# Reading a nanobody interface, one mutant at a time

A glycine set in a helix, with no side chain to cover its backbone, stands out in this largely polar site. The target is a GIY-YIG nuclease family protein from Lactobacillaceae, and the binder is a nanobody.

Target sequence: MPTFDLKEPIIYKTDYNVETAGQLDNKIREKYVQDQEKRMLLTEYPTVYVINDPIDKKESQYTVYVGETNDIQRRTLQHLDADPKKRDDFFNFKNSKNVSMYVIGHEHFNKSMTLDIENRLMQYLSSVPAVKHLNNRRHNDQNKYYDSTEFDALFDQIWKKLGRNNKRLFPAL

Starting nanobody: QVQLVETGGGLVQPGGSLRLSCTASGFTVETKSMTWYRQAPGKQRELVAVILKGDNKINYTDSVRGRFTISRDNTKNMVYLQMNSLKPEDTAVYYCNVLTEDSWGQGTQVTVSS

Computed backbone of the complex, before any changes:
Amino acid sequence: MPTFDLKEPIIYKTDYNVETAGQLDNKIREKYVQDQEKRMLLTEYPTVYVINDPIDKKESQYTVYVGETNDIQRRTLQHLDADPKKRDDFFNFKNSKNVSMYVIGHEHFNKSMTLDIENRLMQYLSSVPAVKHLNNRRHNDQNKYYDSTEFDALFDQIWKKLGRNNKRLFPAL
Amino acid sequence: QVQLVETGGGLVQPGGSLRLSCTASGFTVETKSMTWYRQAPGKQRELVAVILKGDNKINYTDSVRGRFTISRDNTKNMVYLQMNSLKPEDTAVYYCNVLTEDSWGQGTQVTVSS
Repeated sequence: MPTFDLKEPIIYKTDYNVETAGQLDNKIREKYVQDQEKRMLLTEYPTVYVINDPIDKKESQYTVYVGETNDIQRRTLQHLDADPKKRDDFFNFKNSKNVSMYVIGHEHFNKSMTLDIENRLMQYLSSVPAVKHLNNRRHNDQNKYYDSTEFDALFDQIWKKLGRNNKRLFPAL
Repeated sequence: QVQLVETGGGLVQPGGSLRLSCTASGFTVETKSMTWYRQAPGKQRELVAVILKGDNKINYTDSVRGRFTISRDNTKNMVYLQMNSLKPEDTAVYYCNVLTEDSWGQGTQVTVSS
């Protein structure tokens, strides 16, 4: 069988607060000043994101929100602007000093794939002992515009790369 | 119907100042998170400033921090962008918008040139 030749997913980690969210597109462009594809895939393309707040000082337990968007800067600002009384699925992350976000991009992402990546991330995270709180996920009724073997390979790369950043939150499974 | 009209643009010398105004109708600016964006020729639109509803938390893009000030006047239903120490790289069309809206008005041209 031919080898599945996927580029690595792009993962950008950032602090999660109003100051950083207002800079997000600029910070991404600065980091990838010589890599136009990475800038485009993170700022102008569908992405999946993971917001995480360690609940304790040892960072052994987390509140986690998984989402997807076509505009990460606006979506992050919308999360920070949300009224928790009206949008309880947008968590109020009270420990704003330690809240961070992973932004995940890939050239093969489309709306159908990002919704399924989001759902599988939530399935995996629900099995992680360190995850104390996790948002509920909406059903995906869209047709699958991707190869399921490609999806599995890409997700494994995403999870592995997330694990390089935080083994407690994204342990080997 | 939500409407936003930007005014106050013009030609200024480097180091000069301008105050942009955004007049809102069809909603109350106090109840919305308000933004200023700008777009220079050949470049993508970029966020300049945001003022969030409720607690009025403010953020600026790094290139304007310390030089620009966003504010709102709820009694006049207006949003402002005070721009000081203007540089040629601030030359752009400036847009006011509600954070949750994707449609854009005509904007107001700011040109910083000797």

Every structure and verdict here reflects a computer model's picture of the interface rather than an experiment. Each mutant is made from the best design so far, the parent, and compared with it. Residues are numbered sequentially along each chain, not by an antibody scheme.

## L52→N / K53→N

The starting nanobody has no reliable placement on the target, so its contacts are unknown. What happens when a leucine and a lysine in CDR2 both become asparagine?

Prediction: The pair is predicted to be harmful. The mutant cannot be placed reliably either, leaving no contacts to explain why.

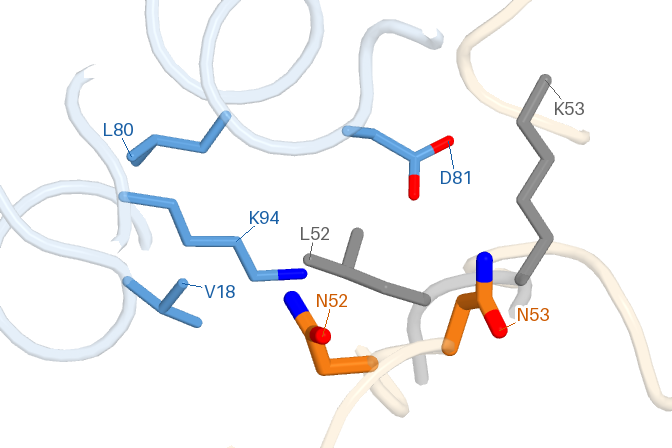
L52→N / K53→N with target V18, L80, D81 and K94, showing old side chains in gray, new ones in orange and target residues in blue. In every panel, a dashed line is a polar contact in that particular model; some don't hold up in repeat predictions, and the text doesn't count them.

## E101→L

E101, in CDR3, likewise has no known partner. How does trading its charge for a hydrophobic side chain affect the design?

Prediction: This mutation is also predicted to be harmful. The pose stays uncertain, as does the cause, and the starting design remains the parent.

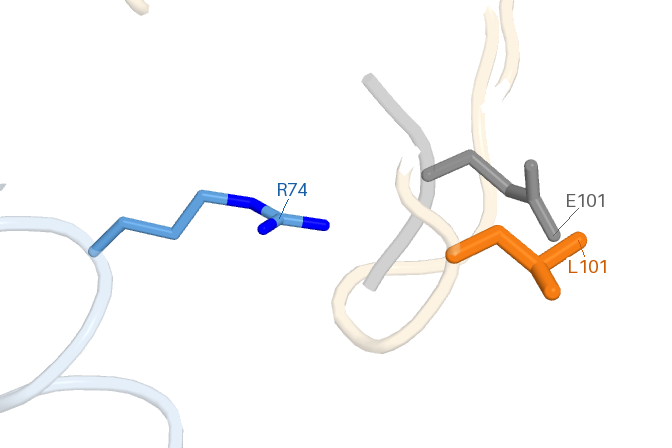
E101→L with target R74.

## V50→L / N59→M

Neither of these CDR2 positions has contacts that can be trusted. What follows if both receive longer, nonpolar side chains?

Prediction: Together they are predicted to be helpful, and the mutant becomes the parent. A defined pose appears, with M59 resting against target V18, E19 and G22, and L50 grazing target V18 and L77. The added nonpolar surface probably helps seat the binder on the helices, though neither mutation can be credited alone.

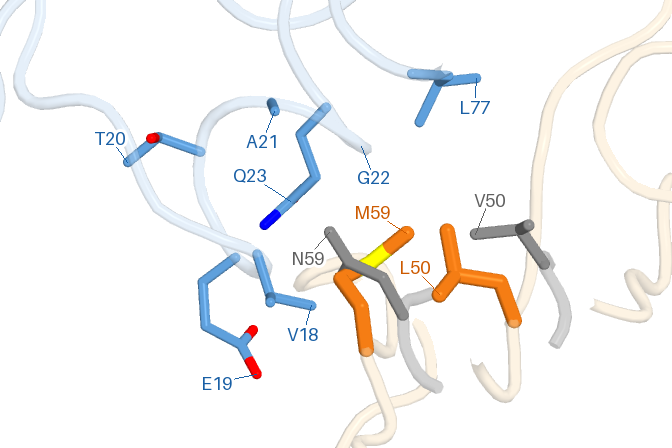
V50→L / N59→M with target residues including V18, E19, G22 and L77.

## D55→S / N56→G

In CDR2, D55 forms a salt bridge with target K94, while N56 has no lasting partner. What comes of shrinking both?

Prediction: The change is predicted to be helpful and is carried forward. Neither new residue keeps a steady hold on the target, and binder K57 loses its hydrogen bond to the K94 backbone. Elsewhere, binder Q44 gains one to target E44. Releasing the loop from K94 may let the whole nanobody settle differently.

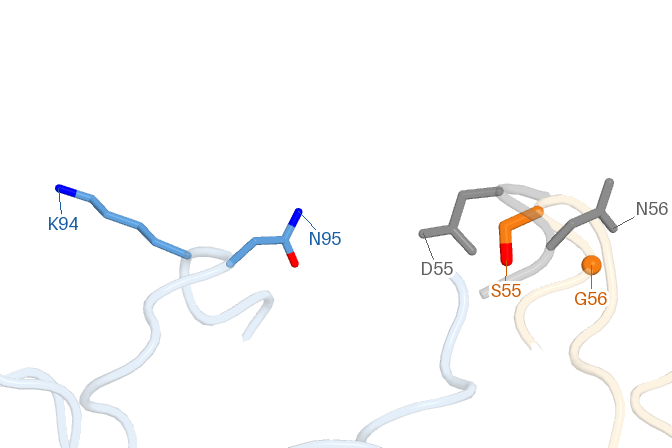
D55→S / N56→G with target K94 and N95.

## S33→D / L50→R

S33 in CDR1 hydrogen bonds to target D81, and L50 in CDR2 now lies against target L77. What if both become charged?

Prediction: The result is predicted to be very harmful, and the binder no longer has a dependable pose. An aspartate would plausibly repel D81, and arginine may suit L77 poorly, but their effects cannot be separated.

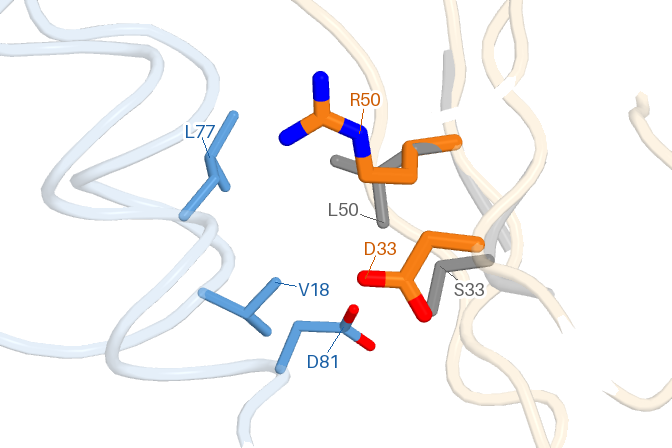
S33→D / L50→R laid onto the parent's pose, with target V18, L77 and D81.

## L50→H

Here the CDR2 leucine touching target L77 changes alone. How does a polar ring do in its place?

Prediction: Histidine is predicted to be harmful. It still meets L77, but other contacts slip: binder L47 leaves target G22, M59 leaves target E19, and K53 loses its bond to the target D81 backbone. Binder L99 gains contact with target Q78, while binder D62 comes close to the like charge of target E30. The cost seems to lie in a shift of the wider interface.

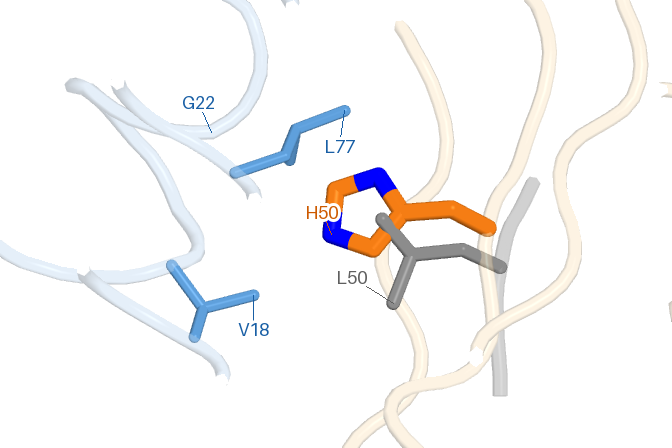
L50→H with target V18, G22 and L77.

## K53→R / D102→R

K53 in CDR2 holds target D81 through a salt bridge and a hydrogen bond to its backbone. D102 in CDR3 pairs with target R74. What does arginine do at both positions?

Prediction: This combination is predicted to be harmful. R53 keeps the backbone bond and touches target D83, but lacks the salt bridge. R102 lies against R74, positive beside positive. Losing either charge pair could account for the decline.

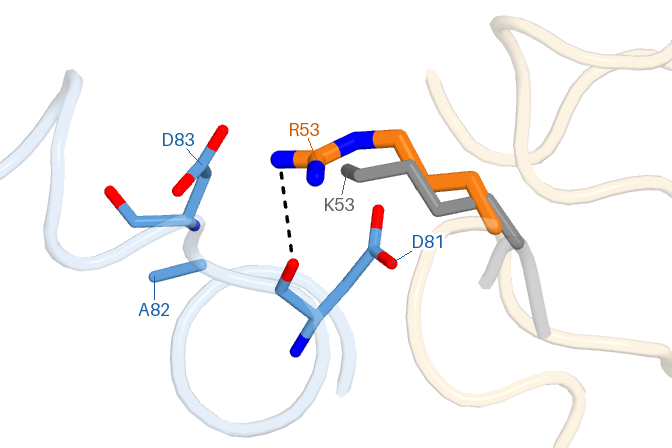
K53→R with target D81, A82 and D83.

## L99→N

L99 in CDR3 nestles against target L77 and D81. Asparagine is similar in size but polar, so how does it compare?

Prediction: It is predicted to be severely harmful, leaving the binder's placement uncertain. A likely reason is that an amide cannot replace leucine's hydrophobic contact with L77.

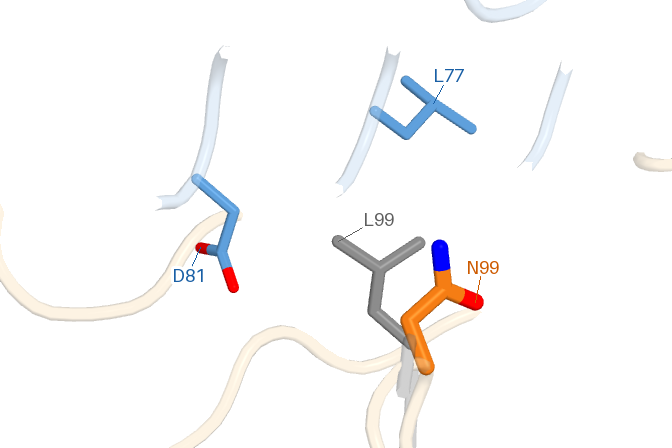
L99→N laid onto the parent's pose, with target L77 and D81.

## K57→W

K57 in CDR2 leans on target V18. What happens when a large aromatic side chain faces that valine?

Prediction: Tryptophan is predicted to be harmful. It still touches V18, and the binder's framework gains contacts, L47 with target Q73, Y60 with target Q23 and T61 with target N26. However, L50 parts from target L77 and M59 from target E19. The lost packing may matter more than the additions.

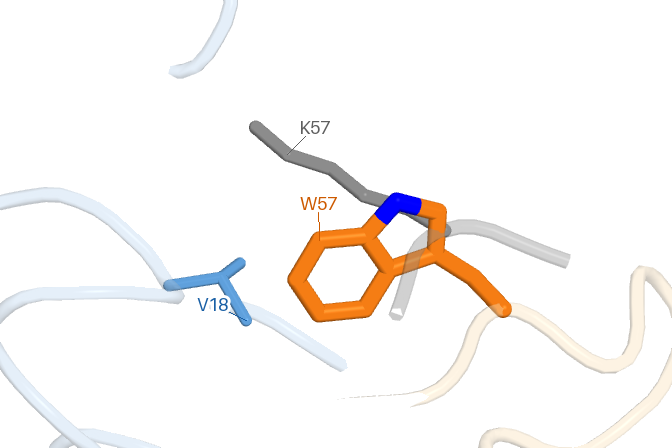
K57→W with target V18.

## L52→F / M59→N

Within CDR2, L52 touches target D81, and M59 spans target V18, E19 and G22. What is the effect of enlarging the first and returning the second to asparagine?

Prediction: The pair is predicted to be harmless, with no clear gain, so the parent stays. F52 reaches both V18 and D81, and N59 hydrogen bonds to the V18 backbone. Binder K57 replaces binder R65 as the salt bridge partner of E19, while binder Y60 and T61 bond to target Q23 and N26. These contacts may offset the missing methionine.

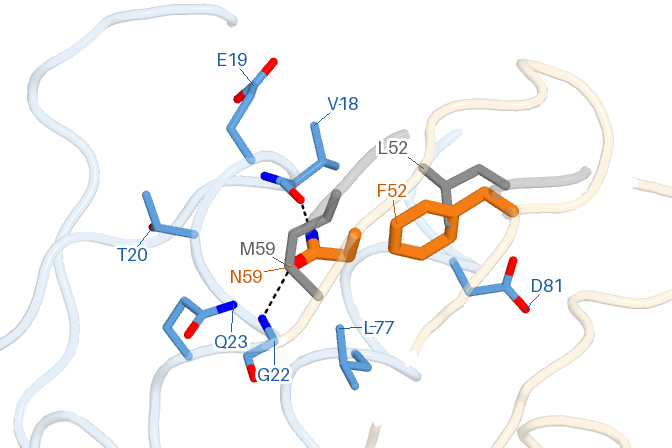
L52→F / M59→N with target residues including V18, E19, G22 and D81.

## L99→P / E101→T

In CDR3, L99 sits against target L77 and D81, and E101 only brushes target R74. How do proline and threonine fare?

Prediction: They are predicted to be highly harmful, and no trustworthy pose remains. Proline removes leucine's reach and constrains the backbone, which makes it a natural suspect, although threonine may contribute.

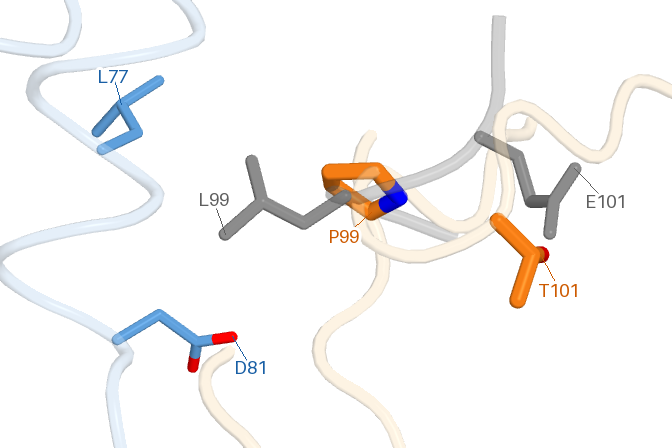
L99→P / E101→T laid onto the parent's pose, with target L77 and D81.

## L99→Y

Suppose the same CDR3 leucine, beside target L77 and D81, grows into a tyrosine. What does the extra bulk do?

Prediction: This too is predicted to be very harmful, with the pose again unresolved. Taken with asparagine and proline, the result suggests that the position needs leucine's shape as well as its hydrophobicity.

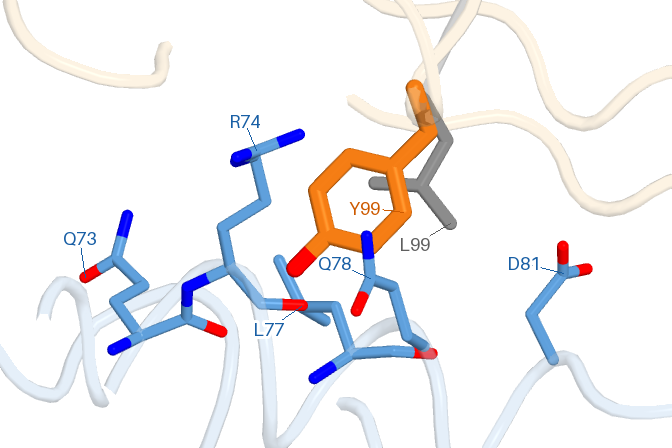
L99→Y laid onto the parent's pose, with target Q73, R74, L77, Q78 and D81.

## M59→R

M59 in CDR2 covers target V18, G22 and the acidic E19. What if it carries a positive charge?

Prediction: Arginine is predicted to be strongly harmful, and the binder loses its defined placement. Methionine fits here, and asparagine is tolerated alongside F52, so a longer, charged group may be hard to accommodate so close to the helix. A nearby opposite charge does not guarantee a salt bridge.

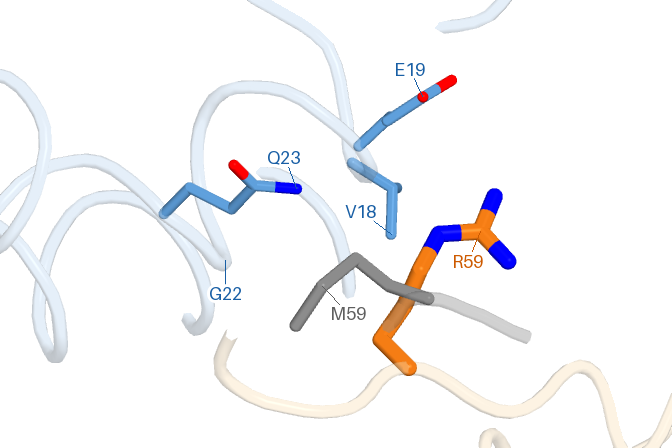
M59→R with target V18, E19, G22 and Q23.

## S33→N / K53→R

S33 in CDR1 and K53 in CDR2 both engage target D81. How does the design respond to larger side chains of similar chemistry?

Prediction: The substitutions are predicted to be very harmful, with no reliable pose to inspect. R53 appeared earlier in a mutant that kept its pose, which casts suspicion on N33 or on the combination. Space around D81 may be tight.

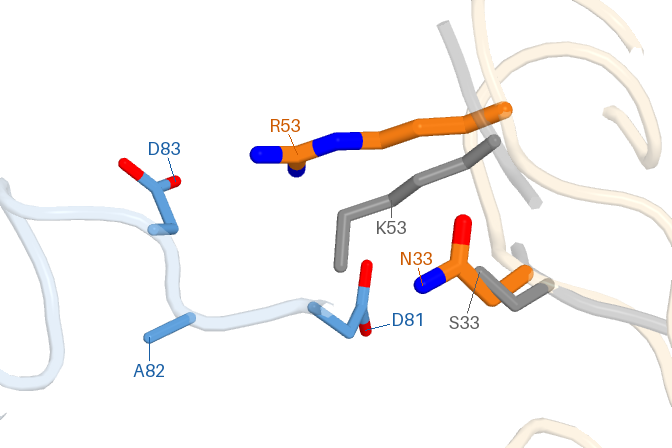
S33→N / K53→R with target D81, A82 and D83.

## L50→W / D102→E

L50 in CDR2 contacts target L77, and D102 in CDR3 forms a salt bridge with target R74. What happens when both grow?

Prediction: This change is predicted to be harmless, about level with the parent, which is retained. W50 lies against target G22, a contact that binder M59 gives up. E102 keeps the salt bridge and also rests along R74. Preserving hydrophobic character at one position and negative charge at the other probably explains the tolerance.

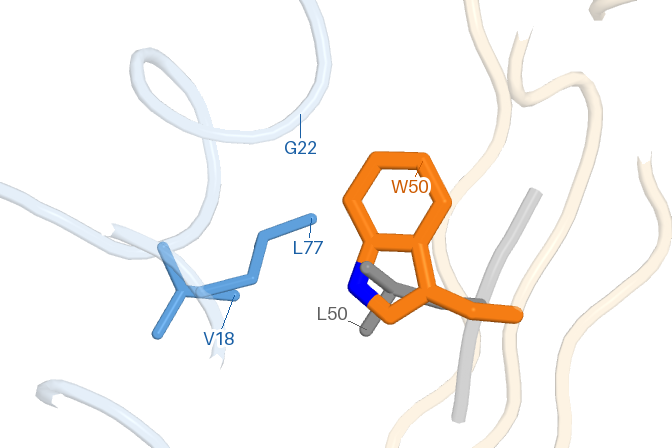
L50→W with target V18, G22 and L77.

## L52→Q

L52 in CDR2 presses against the charged target residue D81. What does a flexible, polar glutamine do there?

Prediction: Glutamine is predicted to be very helpful, and this mutant becomes the parent. Q52 itself only skims target V18. In the binder's framework, Y37 gains a hydrogen bond to target R74, the Y60 backbone gains one to target Q23, and Q44 moves its bond from target E44 to the backbone of target T43. Taking a greasy group away from D81 may let the interface settle, but the local contacts do not explain so large a gain.

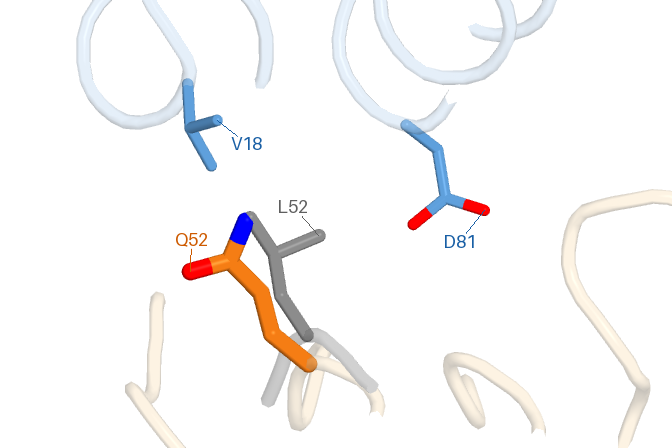
L52→Q with target V18 and D81.

## The resulting design

The best design carries V50→L / L52→Q / D55→S / N56→G / N59→M. It is predicted to be far better than the start, with a confidently modelled interface.

Final nanobody: QVQLVETGGGLVQPGGSLRLSCTASGFTVETKSMTWYRQAPGKQRELVALIQKGSGKIMYTDSVRGRFTISRDNTKNMVYLQMNSLKPEDTAVYYCNVLTEDSWGQGTQVTVSS

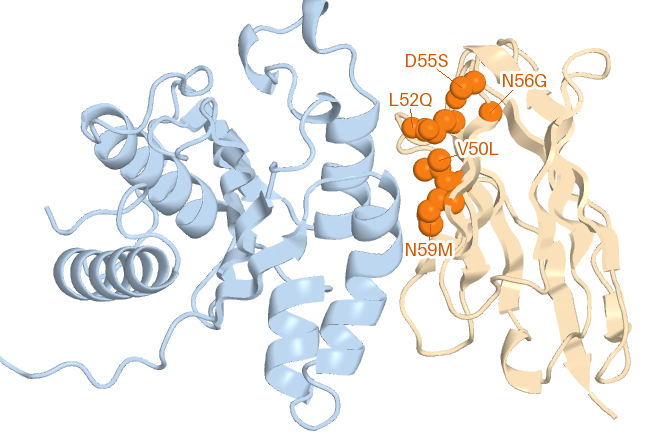
The whole final complex, with the target in pale blue, the binder in pale orange and side chains that differ from the start as orange spheres.

## What this target wants

The predictions favor hydrophobic packing surrounded by matched polar contacts. Binder L99 and L50 cover target L77, while M59 and L47 lie over target G22. Position 99 looks strict about leucine. Positions 50 and 59 allow some variation, accepting tryptophan and asparagine respectively, each in a paired change.

Target D81 is best served by a small hydrogen bond donor at binder position 33 and lysine at 53, with glutamine preferred over leucine at 52. Target R74 takes hydrogen bonds from binder Y37, N97 and the CDR3 backbone, and rests against binder W104. An acid at 102 appears the safer choice, although its salt bridge is not among the final contacts. The framework adds salt bridges from D62 to target K27 and from R65 to target E19, along with hydrogen bonds from Q44 and Y60.

The predictions argue against replacing L99, and against histidine at 50, tryptophan at 57 or arginine at 59. Less directly, the paired mutants warn against crowding target D81 or placing a like charge beside D81 or R74.